User: The target is an AIM24 family protein from Acidobacteriota, possibly a single domain: MTRHENEVFENQHVVLDEGVFVNCTFKNCSLEYAGGDVYVQNCTGEGCQLVWRGAAQRTVFLLQGLGLMVAPAPPAGAQPASRVQ

The starting binder is a nanobody: QVQLVESGGGLVQAGGSLRLSCAASGFTSSGYEMAWFRRAPGKEREFVAAIFLFLGITYYADSVKGRFTISRDHAKNTVSLQMNSLRPEDTAVYYCAARYLAENARLFGDNMDYWGQGTRVTVSA

The predicted pose of the binder on its target:
Amino acid sequence: MTRHENEVFENQHVVLDEGVFVNCTFKNCSLEYAGGDVYVQNCTGEGCQLVWRGAAQRTVFLLQGLGLMVAPAPPAGAQPASRVQ
Amino acid sequence: QVQLVESGGGLVQAGGSLRLSCAASGFTSSGYEMAWFRRAPGKEREFVAAIFLFLGITYYADSVKGRFTISRDHAKNTVSLQMNSLRPEDTAVYYCAARYLAENARLFGDNMDYWGQGTRVTVSA
Repeated sequence: MTRHENEVFENQHVVLDEGVFVNCTFKNCSLEYAGGDVYVQNCTGEGCQLVWRGAAQRTVFLLQGLGLMVAPAPPAGAQPASRVQ
Repeated sequence: QVQLVESGGGLVQAGGSLRLSCAASGFTSSGYEMAWFRRAPGKEREFVAAIFLFLGITYYADSVKGRFTISRDHAKNTVSLQMNSLRPEDTAVYYCAARYLAENARLFGDNMDYWGQGTRVTVSA
């Protein structure tokens, strides 16, 4: 696994798979995850986009297609205060 | 169904600390981002901090950087906001919010799917 410590990633495509990211900052990055091993600790992100690929993408599609991932649904209980918008 | 319940609000003197908690239920995966927003009297709701639950990546509004820390506890399915060095301008109702991250989603976008009822924080001079 590739280790990154105290690094700033800016305007980059970052592959997360097989990576260790500690105390890193992601600015305006695309963050790709394909289902591999990854460890993230004390990292921040701003303006980033999450990109699913490979096995992770296929797994998400399968779960959504089978109805096994919960899509956001209208609230059934008490009205959230934030719904004024 | 996703439900969010905030706790930990109260009255505190300037310079003090509070820890807010948001208990979440109805999640079936770690594919959610969770965030704290706040609304001060007479103002629009504003973003405070967010966390992507799967990876623990965070983002903070400039006004709270270095003073507030968002964290997660997978075992308790909760998200917390540790607020230190509080100022009177931090007085607001604090809301927990959540959003499912679809494919190619922008992390920490502004359209949240679920909202809690809010917990009041008052910081006295």

Where does it sit?

Model: Its CDR2 and CDR3 loops form backbone hydrogen bonds along target C43 to L50 and cover target Y33, V40 and W52. CDR1 and CDR3 also reach the target segment around M69 to P72. Numbering is sequential along each chain, not an antibody scheme. All structures and binding effects here are computed estimates, untested by experiment.

User: What do the binder mutations S29F, G31P and T58V do?

Model: S29 grazes target M69, G31 has no steady partner, and T58 hydrogen-bonds to target C43 and G45. The modelled interface improves, making this mutant the running best. In a shifted pose, V58 keeps the backbone pairing and packs against target T44, while F29 brushes target L63. The added packing may help, but no mutation is isolated.

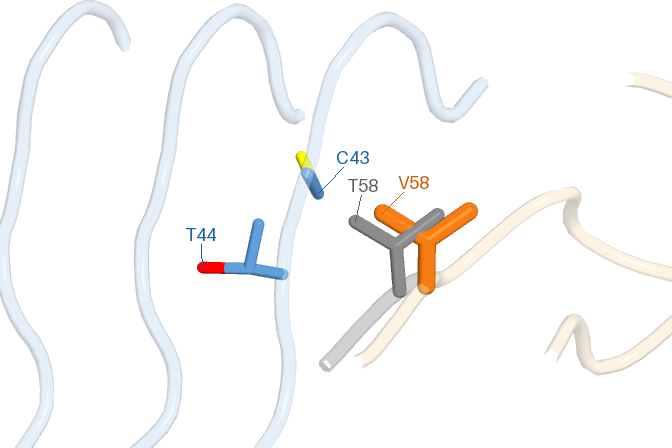
T58V beside target C43 and T44, with the old side chain gray, the new one orange and target residues blue. The close-ups each come from a single predicted structure, whose polar contacts are dashed; the text counts only contacts that most of the models share.

User: And adding Y32W, Y59F and L107I?

Model: Y32 has no steady contact, Y59 lies against target G45 and E46, and L107 pairs backbones with target C48 and touches L50. The predicted loss is large. No reliable pose emerges, so contacts cannot explain it.

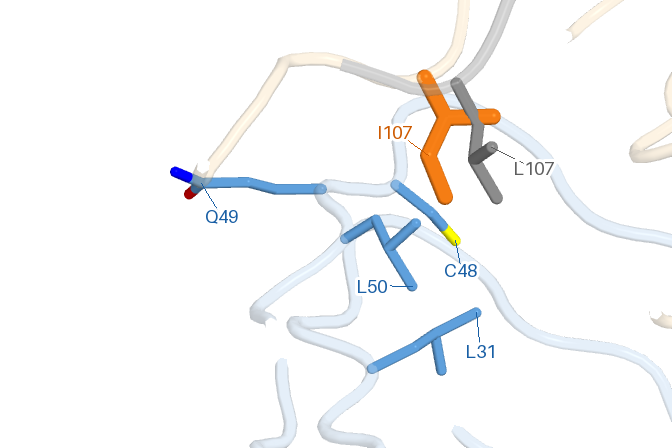
L107I near target L31, C48, Q49 and L50.

User: What about I57M, E103P and A105V?

Model: I57 rests on target C43 and T44, E103 meets target F61, and A105 pairs with the backbone of target L50. The modelled interface deteriorates sharply. The binder cannot be placed with confidence, leaving the cause open.

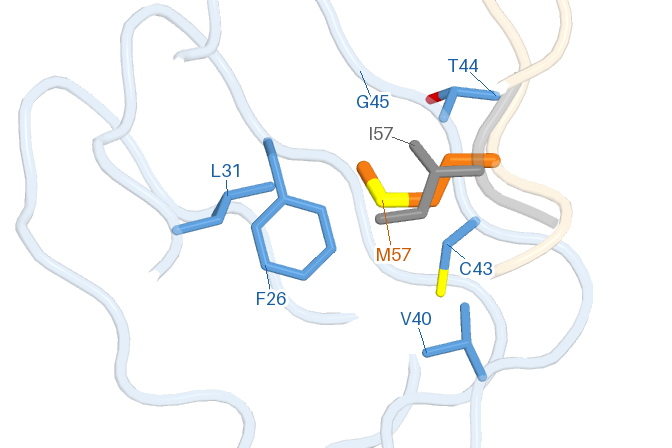
I57M near target F26, C43 and T44.

User: How do P31H, G56P and Y114T fare?

Model: P31 lacks a steady partner, G56 skims target C43, and Y114 touches target P72. The set is predicted to be strongly deleterious, with no dependable pose. Proline replacing flexible glycine might strain CDR2, though that is conjecture.

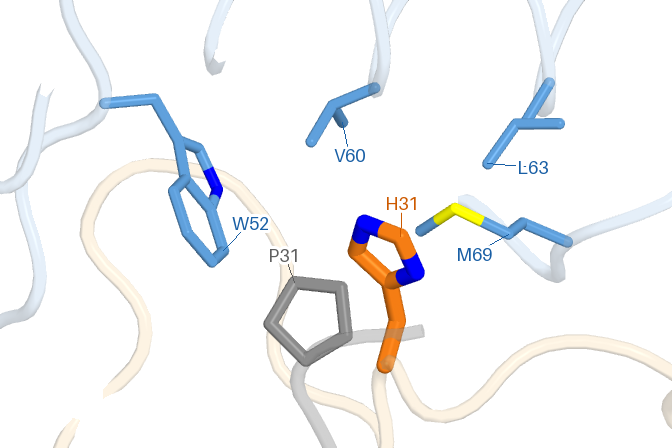
P31H near target W52, V60, L63 and M69.

User: What happens with E103P and A105T?

Model: E103 contacts target F61, and A105 holds target L50 through the backbone alone. This is a predicted gain, and both mutations join the running best. P103 makes no steady contact, while T105 keeps the pairing, packs against target L50 and adds a hydrogen bond to its backbone. Threonine's methyl and hydroxyl plausibly suit a strand offering both nonpolar surface and polar backbone, although proline may contribute by stiffening the loop.

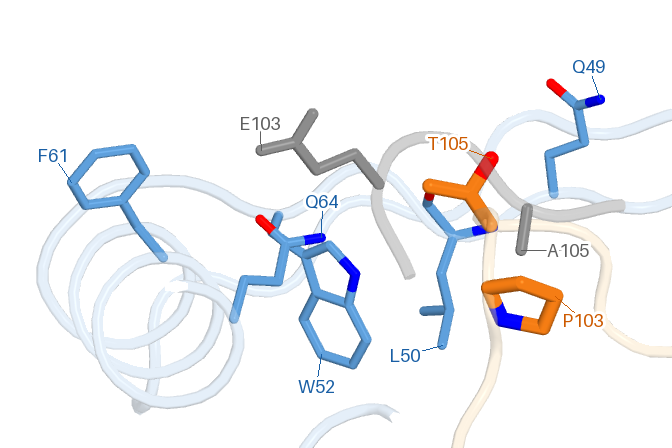
A105T and E103P near target Q49, L50, W52 and F61.

User: And S30D, Y59N and D110Y?

Model: Of these positions only Y59 has a steady contact, with target E46. The modelled interaction gets weaker. N59 meets target G45 instead, D30 and Y110 stay unengaged, and binder Y100 loses target P72 as the pose shifts. Asparagine may replace the ring's broad surface poorly.

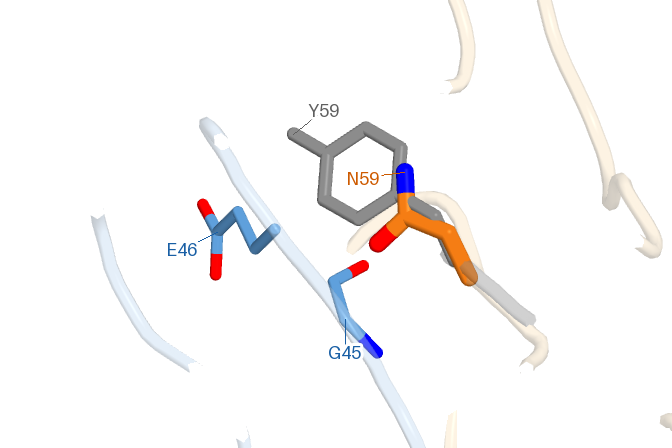
Y59N beside target G45 and E46.

User: What of Y59R, Y100L and F108N?

Model: Y59 touches target E46, Y100 spans target V70 to P72, and F108 grazes target G45. A large predicted loss follows. R59 contacts target G45 and E46, but L100 only brushes target M69 and N108 disengages. Removing three aromatic rings probably costs packing.

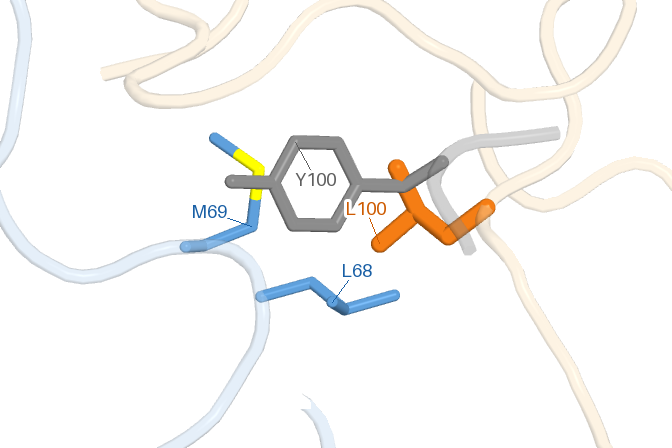
Y100L near target L68 and M69, with the old binder laid onto the new pose.

User: How about F54W, L55W and R106K?

Model: F54 sits against target Y33, L55 against target V40, and R106 lightly against target C48 and Q49. The modelled interface deteriorates. W54 adds target W52, W55 spreads across target L16, Y33, V38, V40 and L50, and K106 stays marginal. However, the pose shifts and binder Y100 loses target A71, so the bulk may disturb the fit elsewhere.

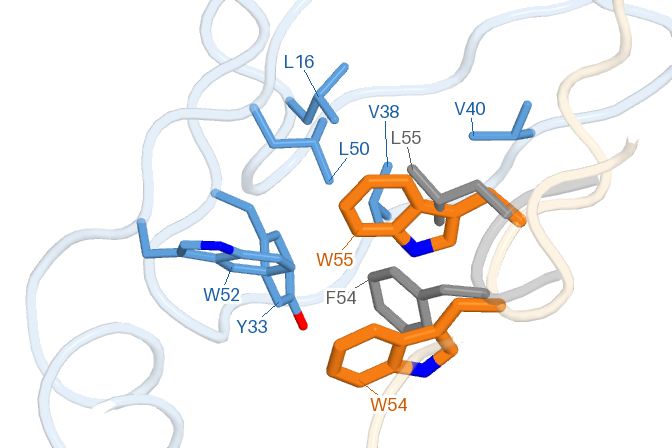
L55W and F54W near target L16, Y33, V40 and W52.

User: What do S30D and Y59N do by themselves?

Model: S30 has no steady partner, and Y59 rests on target E46. The pair is predicted to be strongly deleterious. N59 still touches that glutamate and D30 remains free, but binder Y114 slips off target A71. The loss was smaller with D110Y included, which no direct contact explains.

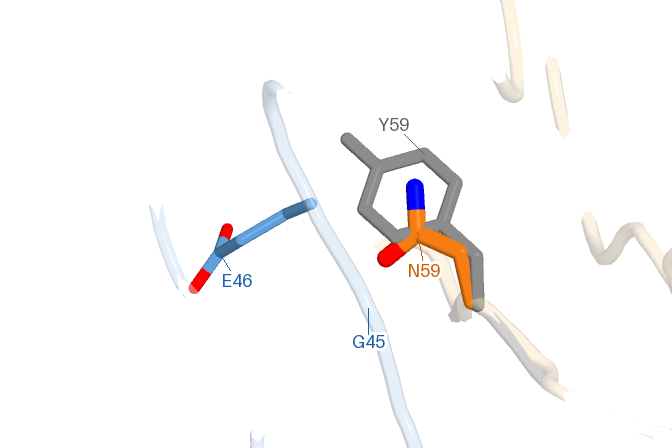
Y59N next to target G45 and E46.

User: And F52D, V58T and L101Y?

Model: F52 packs against target L50, V58 against target T44, and L101 skims target M69 and V70. The result is a predicted loss. D52 disengages, T58 trades its packing for another hydrogen bond to target C43, and Y101 only grazes target V70. A charged aspartate probably makes a poor partner for the target's leucine.

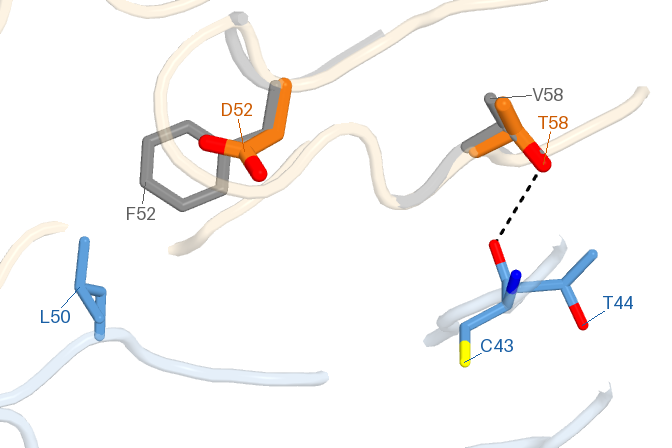
V58T and F52D near target C43, T44 and L50.

User: What comes of L101F, R106W and Y114R?

Model: L101 and R106 make only glancing contacts, whereas Y114 covers target A71 and P72 and hydrogen-bonds to the latter's backbone. The modelled interaction gets much weaker. F101 settles on target M69 and V70, and W106 on target G47 to Q49, but R114 detaches and binder Y100 also loses target A71 and P72. Releasing that segment seems to outweigh the new packing.

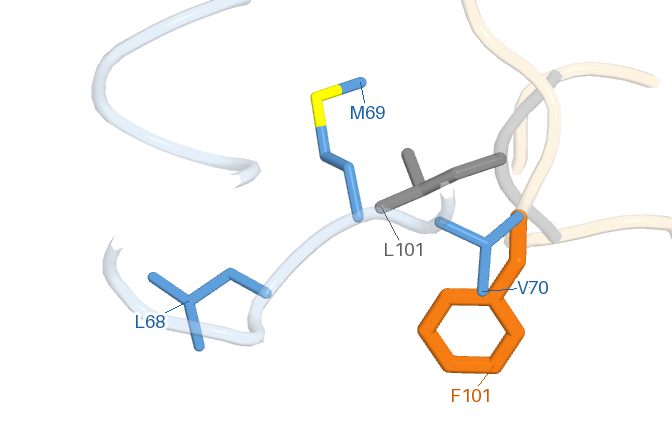
L101F near target L68, M69 and V70.

User: And T105L with Y114L?

Model: T105 bonds to and packs against target L50, while Y114 holds target A71 and P72. Here the predicted loss is large. L105 retains only the backbone pairing, and L114 has no steady contact. Leucine lacks the hydroxyl and shape of either original, which probably matters.

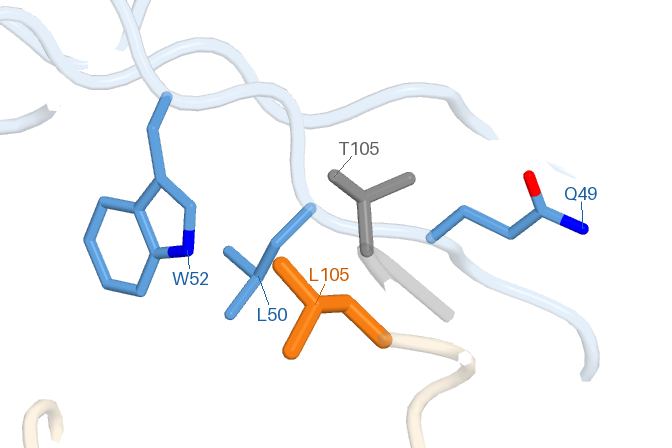
T105L beside target Q49, L50 and W52.

User: What about I57L, Y59R and R106W?

Model: I57 contacts target C43 and T44, Y59 meets target E46, and R106 brushes target C48 and Q49. The modelled interface deteriorates greatly. L57 adds target F26 and G45, and W106 covers target G47 to Q49 and P80. Yet R59 hardly reaches the strand, and binder Y100 leaves target A71 and P72, so local gains may come at the expense of overall fit.

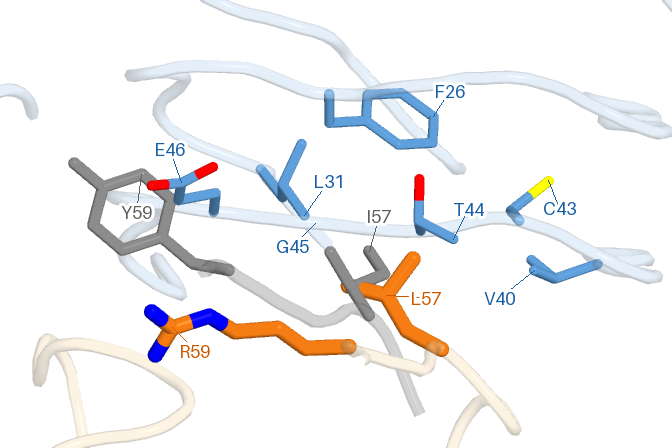
I57L and Y59R near target F26 and C43 to E46.

User: How do V58T, Y100W and M112Y fare?

Model: V58 touches target T44, Y100 lies along target V70 to P72, and M112 has no steady partner. Together they are predicted to be deleterious. T58 adds a hydrogen bond to target C43, Y112 stays free, and W100 merely grazes target M69. The larger ring apparently fails to reproduce tyrosine's fit.

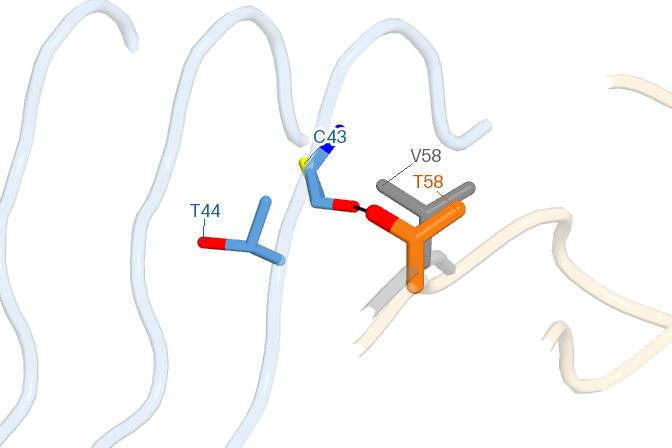
V58T beside target C43 and T44.

User: And Y100L, T105V and R106P?

Model: Y100 covers target V70 to P72, T105 grips target L50, and R106 skims target C48 and Q49. The modelled interaction weakens. L100 keeps only target A71, V105 keeps only the backbone pairing, and P106 remains peripheral. Valine resembles threonine without its hydroxyl, hinting that this group matters, though the other mutations confound the comparison.

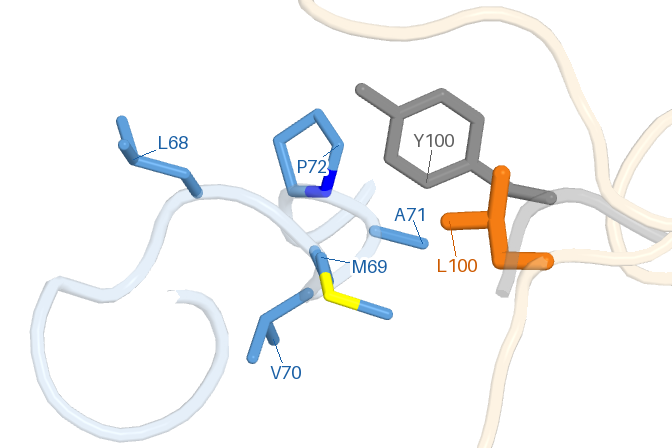
Y100L near target L68 to P72.

User: What happens with S30D, V58T and Y100R?

Model: S30 is unengaged, V58 touches target T44, and Y100 spans target V70 to P72. The modelled interaction gets stronger, and this mutant becomes the running best. D30 packs against target M69 and hydrogen-bonds to the backbone of target V70, which R100 also touches, while T58 keeps the strand pairing. In the shifted pose, binder F29 pairs backbones with target L68, and binder P31 and F54 reach target W52, although T105 loses its pairing with target L50. Anchoring CDR1 plausibly drives the gain, but no single mutation can take the credit.

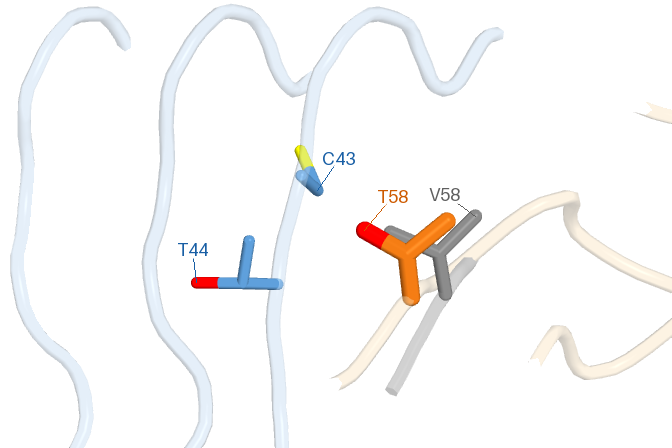
V58T next to target C43 and T44.

User: What of T58V, Y59N and D110Y?

Model: T58 pairs with target C43 and G45, Y59 now both touches and hydrogen-bonds to target E46, and D110 is free. This brings a large predicted loss. V58 adds target T44 and Y110 stays unengaged, but N59 moves to target G45 and binder R106 loses target C48. Giving up the glutamate contact is a likely contributor.

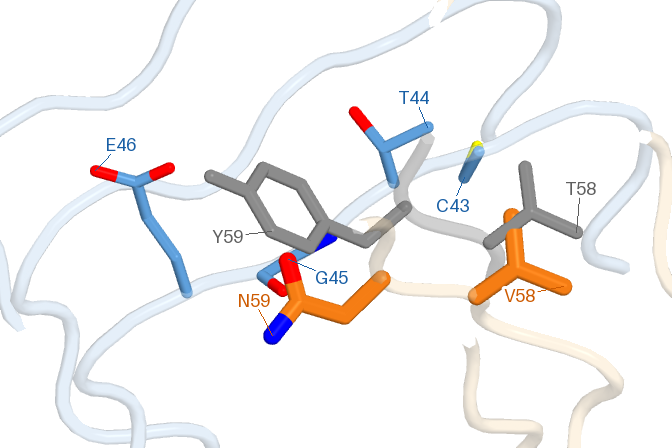
T58V and Y59N along target C43 to E46.

User: And T58V and Y59N with R99K?

Model: T58 and Y59 hold that same strand, while R99 has no steady contact. The modelled interface deteriorates. V58 meets target T44, N59 hydrogen-bonds to the backbone of target G45, and K99 stays free. Binder F29 and D30 lose their hydrogen bonds to the target loop, which may compound the loss of target E46.

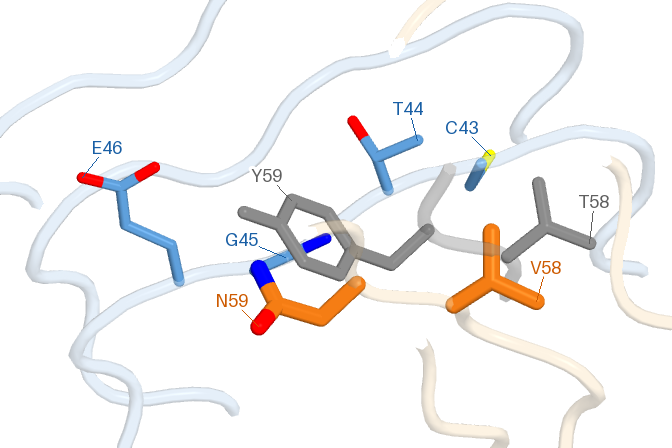
T58V and Y59N beside target C43, T44, G45 and E46.

User: How about F29S, D30S and L101I?

Model: F29 and D30 hold target L68 to V70, and L101 grazes target L50. The mutant is predicted to be deleterious. I101 gains target W52 and M69, but neither serine engages, and binder P31 and F54 lose target W52. That supports reading CDR1 as an anchor.

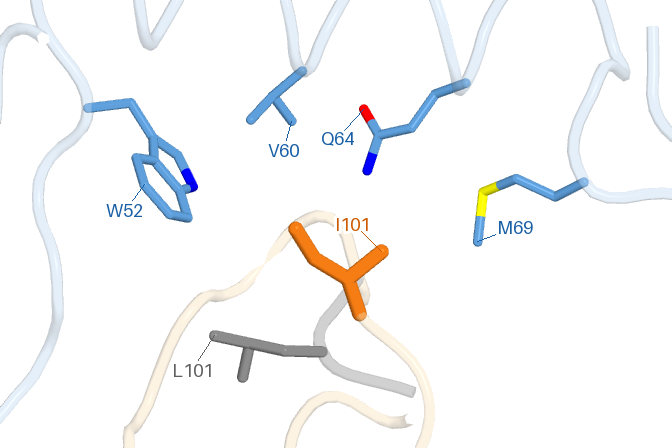
L101I near target W52 and M69, with the old binder laid onto the new pose.

User: Which design is best overall?

Model: The one carrying S29F, S30D, G31P, Y100R, E103P and A105T, with position 58 back to threonine. It shows a large predicted gain over the start and a confidently modelled interface.

Its sequence is: QVQLVESGGGLVQAGGSLRLSCAASGFTFDPYEMAWFRRAPGKEREFVAAIFLFLGITYYADSVKGRFTISRDHAKNTVSLQMNSLRPEDTAVYYCAARRLAPNTRLFGDNMDYWGQGTRVTVSA

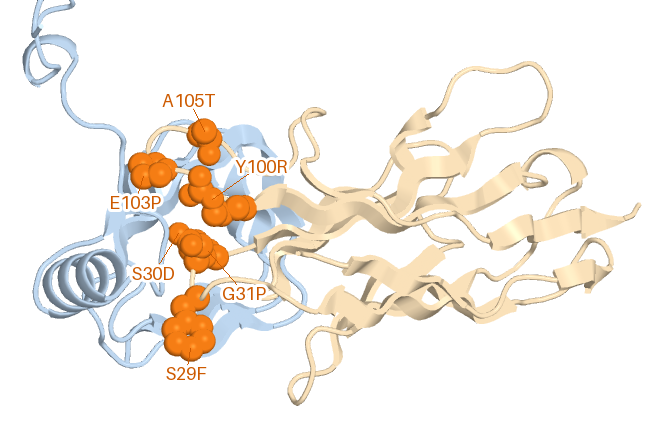
The final complex, with the target pale blue, the binder pale orange and side chains that differ from the start as orange spheres.

User: What does this target want from a binder?

Model: The predictions favor backbone pairing, from binder T58 to target C43 and G45 and from binder L107 to target C48. Around it they favor nonpolar side chains: binder F52 on target L50, F54 on target Y33, L50 and W52, L55 on target L16, and I57 on target F26. Tyrosine suits binder position 59, offering target E46 both a ring and a hydroxyl, and every mutant replacing it fares worse, though always alongside other mutations. Polar N104 and R106 in the binder add hydrogen bonds to target Q49 and G47.

At the target's L68 to V70 loop, the models favor binder F29, D30 and R100 together, with P31 against target W52. They disfavor combinations that put a charge at binder position 52, tryptophans at 54 and 55, or serines at 29 and 30. Extra contacts from bulkier side chains often come with a shifted pose and a predicted loss.